User: The target is acyl-coenzyme A thioesterase 13-like, from Comatulida.

Target sequence: MAGSKSNATFQAIKQITQHVANTKRYDRVLRNIQVVSAKPGHCVCRLKVDEEHLNMYGTMHGGYISTLIDSVTTFALLSTEAGTAGVSVNLNVSFHKAAKPGDEVTIDGKVMKQGRTLAFTEAQLTNSDGVVLATGQHVKHVGSS

Starting minibinder: SAEERQRRAREEVLAEIEREGARFGPALGPALEILRAAARELGEPRPGESAAERFARLFERVIERRRSDFESDDVFIQATVLANRIALRIERNQ

The predicted pose of the binder on its target:
Amino acid sequence: MAGSKSNATFQAIKQITQHVANTKRYDRVLRNIQVVSAKPGHCVCRLKVDEEHLNMYGTMHGGYISTLIDSVTTFALLSTEAGTAGVSVNLNVSFHKAAKPGDEVTIDGKVMKQGRTLAFTEAQLTNSDGVVLATGQHVKHVGSS
Amino acid sequence: SAEERQRRAREEVLAEIEREGARFGPALGPALEILRAAARELGEPRPGESAAERFARLFERVIERRRSDFESDDVFIQATVLANRIALRIERNQ
């Protein structure tokens, strides 16, 4: 096992992702997601668009894109020293361009600000050409209620 | 000295685990016990070992466990999140 903070964080997020993807719970929809990198407050994942991710028009389902943004921003939050998944307060997604079967999408999630009560996170989805497919903001309650 | 450094490393790792325990109470008991058990199983400190190095060995033991070694996936996730939090705190304290 590597001894740096960055490597430990990467292994932690990789293991969490693998575990949630292998349960019977909703997160099993992430079973083909690959964690590319993870460091405190920043998680990058990749996914190949497959038939199970599609809407009735044959493009990547907006609900699934929203799930990716929800999950990867949560992974970014989990990777911080204050590290809690929190509870969603707001999830806002803007859809820019459709993704098609076979496309490889990159989900780049970041913690923008982490206060005592609220964490503000953002994510961007891009295709292999770097074209933005979607963006999102995810505000999470992280304080003791 | 190397002896002082390794003694402090063992003490710091244990103290950080208990700090998380005090913060979250019994709800995370099973996850915290995994970290405590891993700390107990590490054996003797290595010469000159820092707290960060000792905790890295603890963390490796936690993530190398099989899924069946946990009471539930929730316990594994909780233990892994707590371990990462502790690792980051130990590094910052140095």

Reply: All structures and binding effects here are computed, not measured.

User: What do Phe76Leu and Thr80Ser do in the binder's fourth helix?

Reply: Predicted stability is essentially unchanged, so the starting design remains the template. Leu76 keeps target His19 but loses Gln15, while Ser80 keeps target Ile16 but loses Ala12. Binder Phe59 and Arg67 also shed contacts, and why these losses cost so little is unclear.

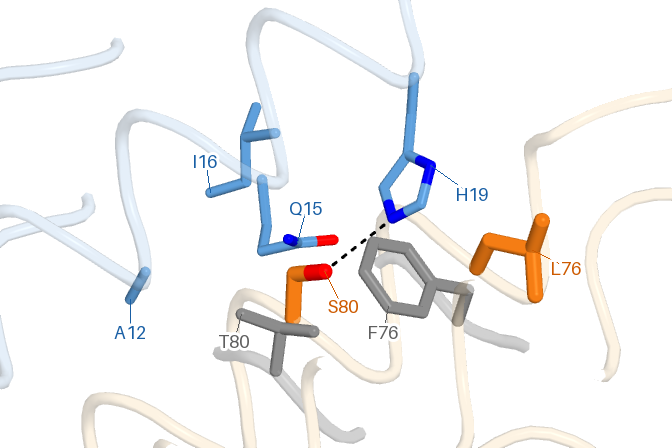
Thr80Ser and Phe76Leu beside target Ala12, Gln15, Ile16 and His19, with old side chains gray, new ones orange and target residues blue. These views use one predicted model apiece and draw its polar contacts as dashes; a bond that most other predictions lack is treated as absent in the text.

User: What about Ile63Thr, Arg67Tyr, Ala87Asn and Leu88Met?

Reply: This variant is computed to be unfavorable, with no reliable docking. In the template, Arg67 meets target His19 and Asn22, and Leu88 rests against target Pro40, Thr80 and Glu81. Disturbing either patch could be responsible.

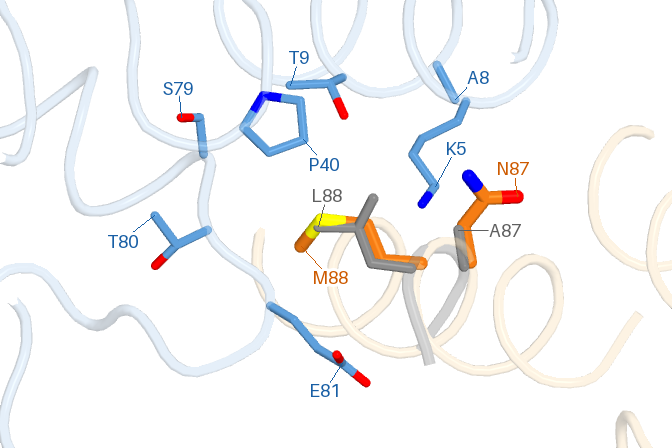
Leu88Met and Ala87Asn near target Thr9, Pro40, Thr80 and Glu81.

User: And Phe59Ile, Glu60Leu, Ile63Tyr and Glu91Tyr?

Reply: They are predicted to destabilize the complex greatly, leaving its arrangement uncertain. Ile59 may cover target Ala8 and Ala12 less well than phenylalanine, or tyrosine may crowd position 63, which only grazed target Gln11 and Gln15.

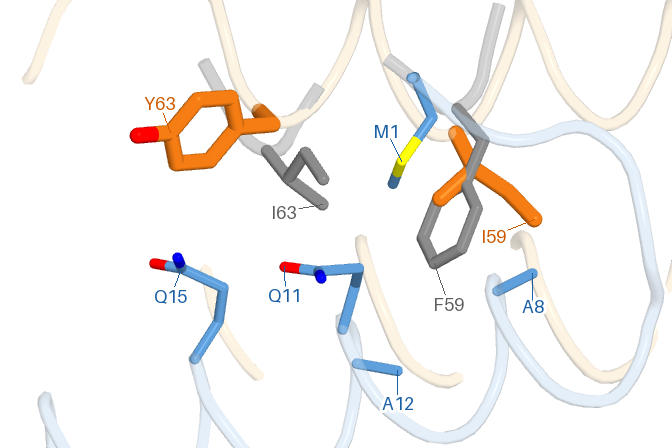
Phe59Ile and Ile63Tyr overlaid on the template's pose, near target Ala8, Gln11, Ala12 and Gln15.

User: How do Ala56Phe, Ile63Val, Asp73Ser and Glu91Leu fare?

Reply: The computed effect is strongly unfavorable, and no dependable binding mode emerges. The variant removes acidic side chains that touched target Thr23 and Lys5 and adds bulk to the third helix, but these effects cannot be separated.

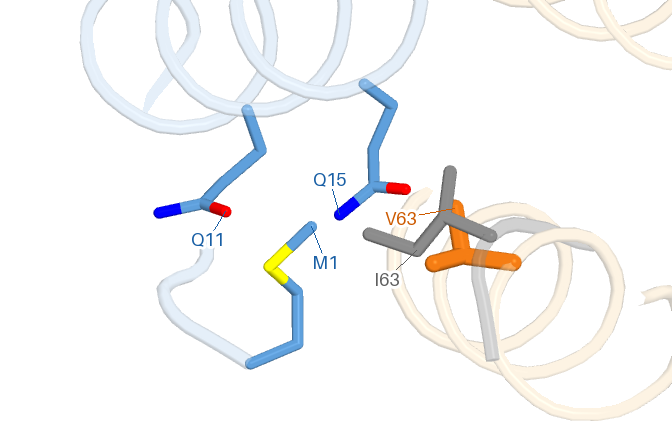
Ile63Val overlaid on the template's pose, near target Gln11 and Gln15.

User: What happens with Phe59Asp and Arg89Pro?

Reply: The pair is predicted to destabilize the complex severely, with no trustworthy placement. Aspartate is a poor chemical match for target Ala8 and Ala12, where Phe59 sat. Proline cannot form Arg89's salt bridge to target Glu81 and may distort the fourth helix.

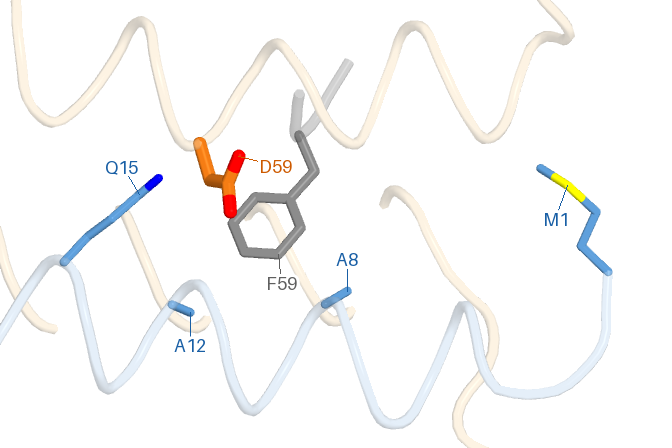
Phe59Asp near target Ala8, Ala12 and Gln15.

User: What about Ser50Leu, Glu53Asp and Thr80Pro?

Reply: These are predicted to stabilize the complex greatly, and the variant becomes the template. Positions 50 and 53 previously had no lasting contact. Now Leu50, in a loop, lies against target Lys5 and Ser6, while Asp53 hydrogen-bonds to the backbone of target Asn7 and Ala8. A short carboxylate suits the exposed amides at the start of a helix, so it may cap this one.

Pro80 keeps target Ala12 and Ile16 and adds Gln15. Binder Ala56, Asp73 and Glu91 gain contacts, while Phe59 and Arg67 lose some. The credit belongs to the substitutions as a group.

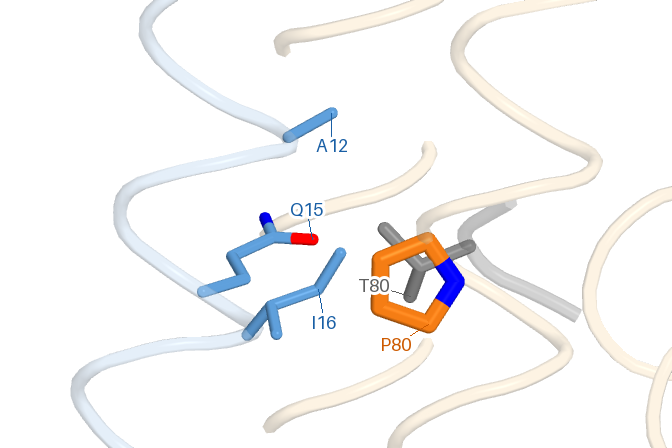
Thr80Pro beside target Ala12, Gln15 and Ile16.

User: And Asp74Glu with Val75Ala?

Reply: That combination is computed to be unfavorable. Position 74 keeps its salt bridge to target Arg25, and position 75 stays off the interface, but binder Val81 loses target Leu78. The smaller alanine may support the fourth helix less well.

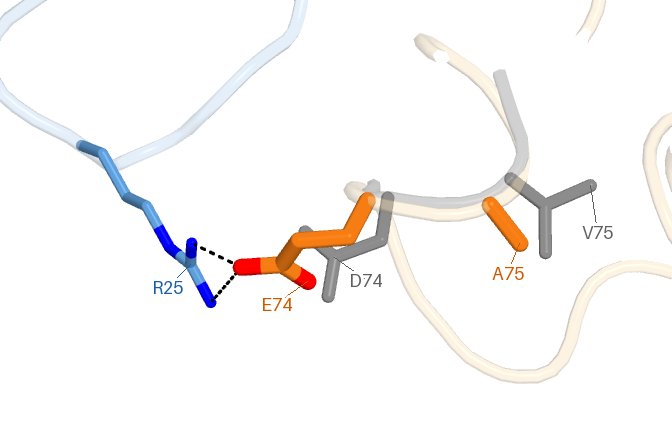
Asp74Glu and Val75Ala with target Arg25.

User: What do Phe76Leu, Leu88Ile and Arg92Asp do?

Reply: Together they are predicted to destabilize the complex sharply. Leu76 still meets target His19, and Ile88 still meets target Pro40 and Glu81. The likeliest cause is the charge reversal: Arg92 paired with target Glu81, whereas Asp92 puts a negative charge beside it, despite gaining a salt bridge to target Lys5.

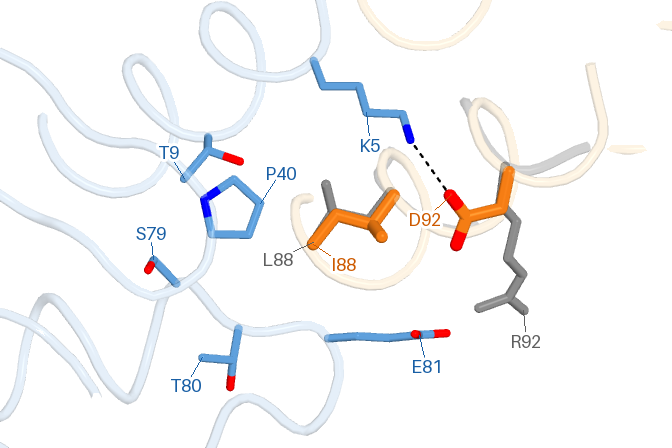
Leu88Ile and Arg92Asp near target Lys5, Pro40 and Glu81.

User: How about Arg5Glu, Leu28Asp, Gly29Ala and Leu32Phe?

Reply: The set is computed to be favorable and is carried into the template. These positions in the first two helices have no persistent target contact before or after, so the interface does not explain the gain. An effect on the binder's own fold is possible, since alanine favors helices more than glycine does.

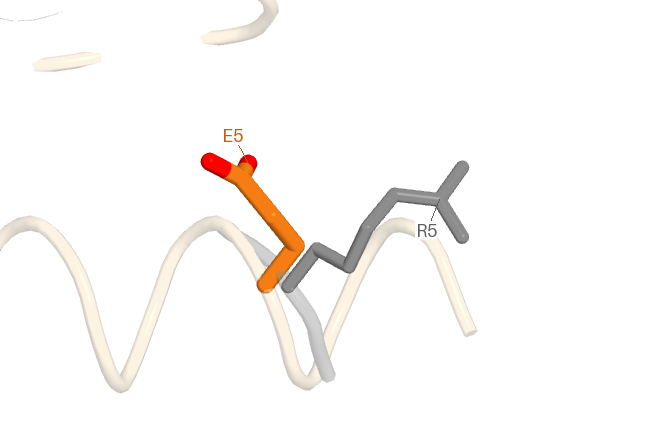
Arg5Glu, with no target residue close enough to draw.

User: What about Leu58Lys with Asp74Glu?

Reply: This pair is predicted to stabilize the complex, and the template takes both. Position 58, in the third helix, stays clear of the target, and Glu74 preserves the salt bridge to target Arg25. Because Asp74Glu also appears in an unfavorable variant, its partner substitution or the template probably matters.

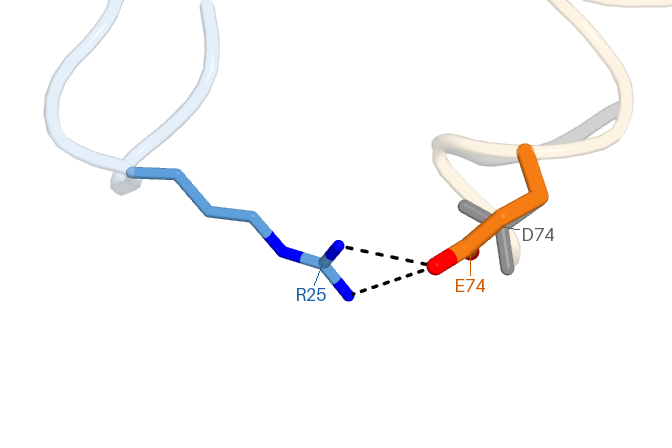
Asp74Glu beside target Arg25.

User: And Asp53Phe, Asp73Ser, Glu74Asp and Glu91Asp?

Reply: They are computed to be highly unfavorable, and the docking becomes unreliable. Phenylalanine cannot reproduce Asp53's hydrogen bonds, and serine lacks the charge with which Asp73 now engages target Arg25. Shortening Glu91 may also weaken its hydrogen bonds to target Ser4, Lys5 and Ser6.

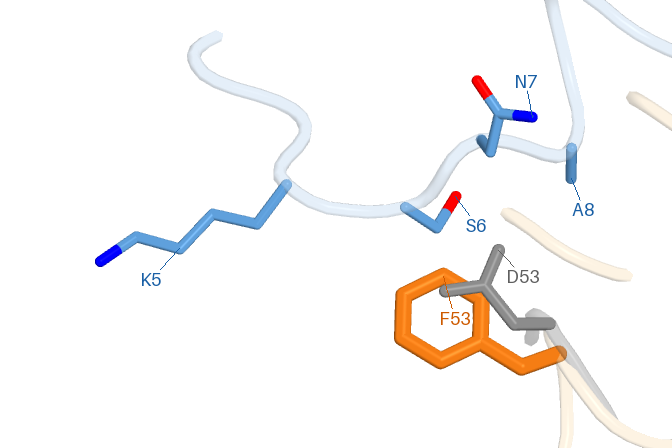
Asp53Phe overlaid on the template's pose, near target Lys5, Ser6, Asn7 and Ala8.

User: What follows from Leu50Gln, Pro80Tyr, Asn84Ser and Arg92Val?

Reply: A large destabilization is predicted, without a convincing bound structure. Tyrosine may be too big for Pro80's place against target Ala12, Gln15 and Ile16. Serine may fall short of Asn84's hydrogen-bond partners, target Thr9 and the Ser79 backbone, and valine cannot pair with target Glu81.

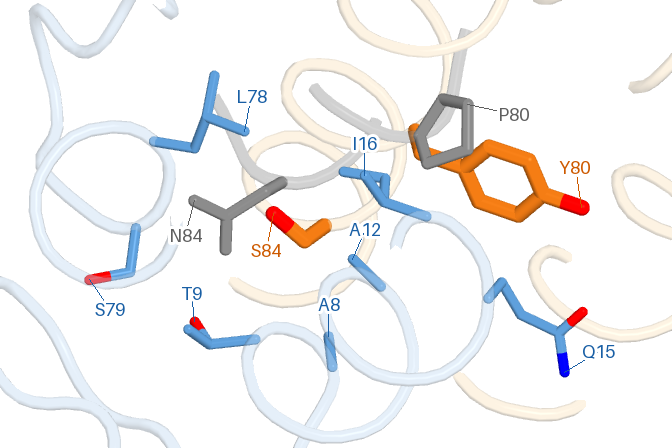
Asn84Ser and Pro80Tyr near target Thr9, Ala12, Gln15, Ile16 and Ser79.

User: How do Asp53Thr, Arg67Trp, Ile77Leu and Arg89Ala compare?

Reply: Against the template, they are computed to be very unfavorable, with the binder's position unresolved. Arg67 and Ile77 both contacted target His19, Arg89 paired with target Glu81, and Asp53 held the target backbone. With all these sites altered, no single cause stands out.

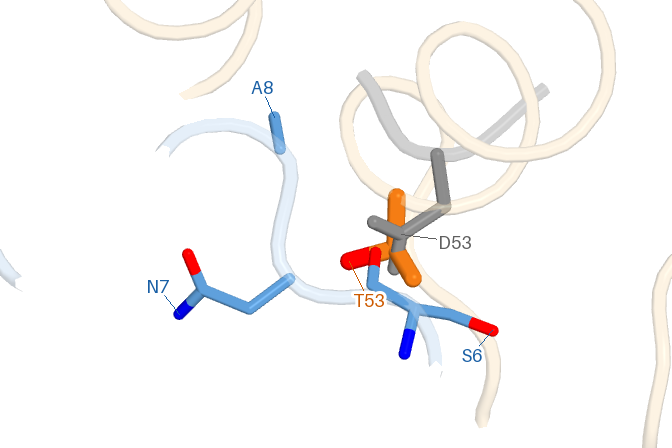
Asp53Thr near target Ser6, Asn7 and Ala8.

User: What about Asp53Pro, Phe59Leu, Ile63Phe and Glu91Tyr?

Reply: This variant is predicted to destabilize the complex heavily and has no well-defined docking. It removes the carboxylates that hydrogen-bond along target Ser4 to Ala8, a plausible cause, and also reshapes the side chains facing target Gln15.

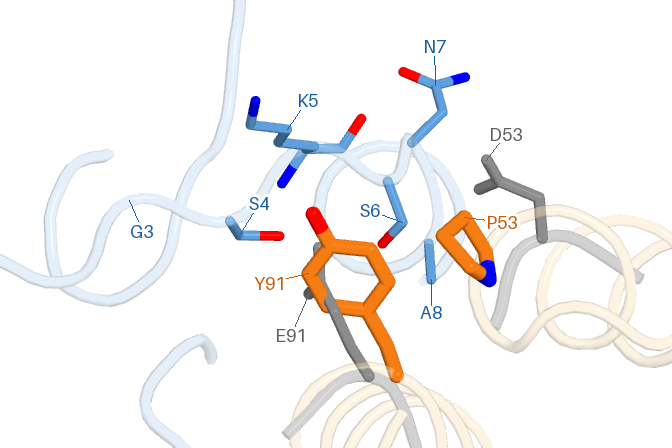
Glu91Tyr and Asp53Pro overlaid on the template's pose, near target Ser4 through Ala8.

User: And Leu50Tyr, Ala56Ser and Ile77Arg?

Reply: The result is computed to be strongly unfavorable, again with uncertain placement. Ile77 lay against target His19, where a long, charged arginine may fit poorly. Leu50's contacts with target Lys5 and Ser6, and Ala56's with target Ala8, could also suffer.

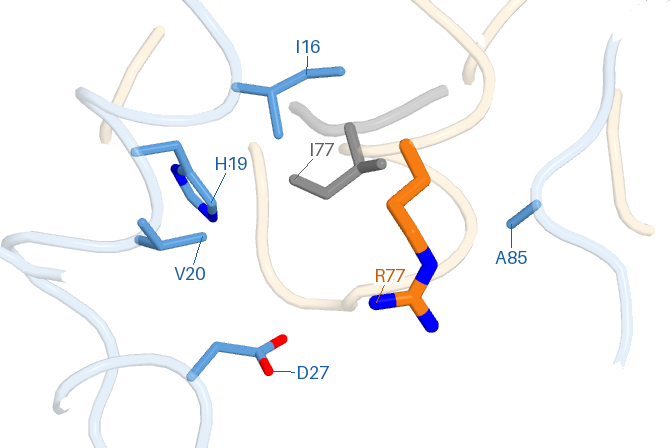
Ile77Arg near target Ile16, His19 and Val20.

User: What do Ala56Tyr, Phe76Gln and Glu91His do?

Reply: They are predicted to be roughly neutral, so the template stays. Tyr56 keeps target Ala8, adds Gln11 and Ala12, and hydrogen-bonds to Gln15. Gln76 still meets target His19, but His91 only brushes target Ser4 and Ser6, losing the glutamate's hydrogen bonds. Binder Phe59, Arg67 and Pro80 also lose contacts, so gains and losses may cancel.

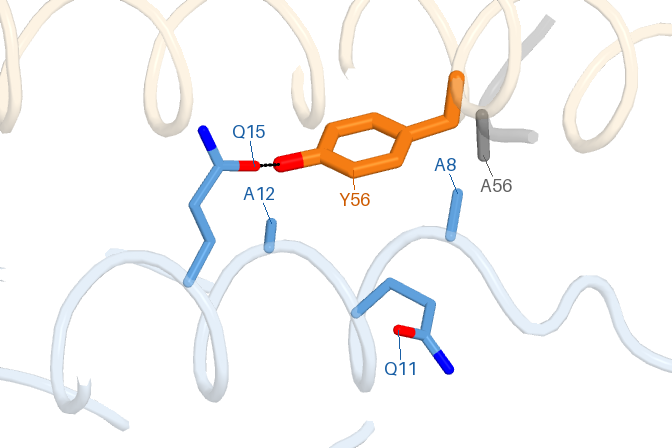
Ala56Tyr beside target Ala8, Gln11, Ala12 and Gln15.

User: What about Asp53Met, Pro80Val and Arg89Lys?

Reply: These are predicted to destabilize the complex substantially. Val80 keeps proline's contacts, but Met53 no longer holds the target, and binder Leu50 loses target Lys5 and Ser6. Lys89 touches target Glu81 without the salt bridge. The lost polar anchors probably matter most.

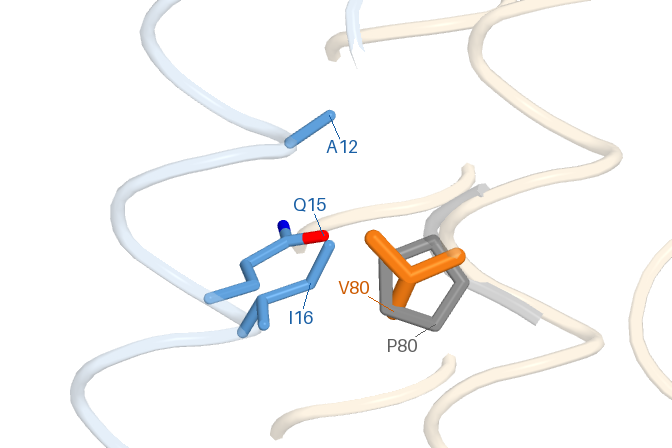
Pro80Val beside target Ala12, Gln15 and Ile16.

User: Which design is best overall?

Reply: It is the template carrying Arg5Glu, Leu28Asp, Gly29Ala, Leu32Phe, Ser50Leu, Glu53Asp, Leu58Lys, Asp74Glu and Thr80Pro. It is predicted to form a far more stable complex than the starting design, with a confidently modelled interface.

Final sequence: SAEEEQRRAREEVLAEIEREGARFGPADAPAFEILRAAARELGEPRPGELAADRFARKFERVIERRRSDFESDEVFIQAPVLANRIALRIERNQ

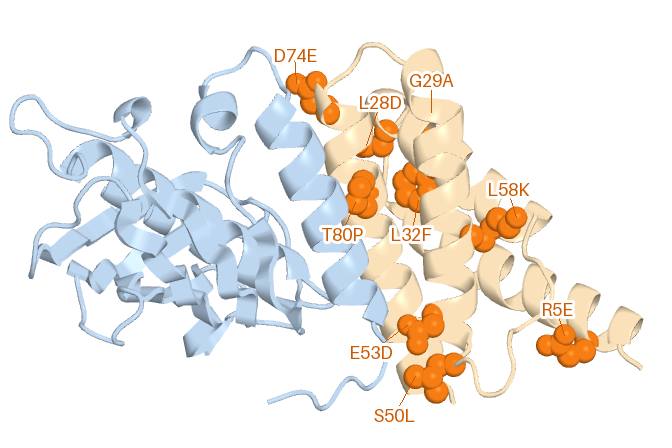
The final complex, with the target pale blue, the binder pale orange and side chains that differ from the start as orange spheres.

User: What does this target want from a binder?

Reply: The predictions favor a polar grip on target Ser4 to Ala8, through binder Asp53 and Glu91, with Leu50 alongside. Every variant replacing Asp53 is computed to be much less favorable, although each also changes other positions.

In the middle, they favor compact, nonpolar Pro80 against target Ala12, Gln15 and Ile16, with Asn84 hydrogen-bonding to target Thr9 and Ser79. Hydrophobic Ile77, Val81 and Leu88 meet target His19, Leu78 and Pro40, respectively. At the edges, they favor complementary charges: acidic residues at binder 73 and 74 for target Arg25, and arginines at binder 89 and 92 for target Glu81.

Binder positions 56 and 76 appear more flexible. The predictions argue against a negative charge beside target Glu81 and, more tentatively, against a large ring at binder 80, a charge at 59 or 77, or loss of the carboxylate at 53.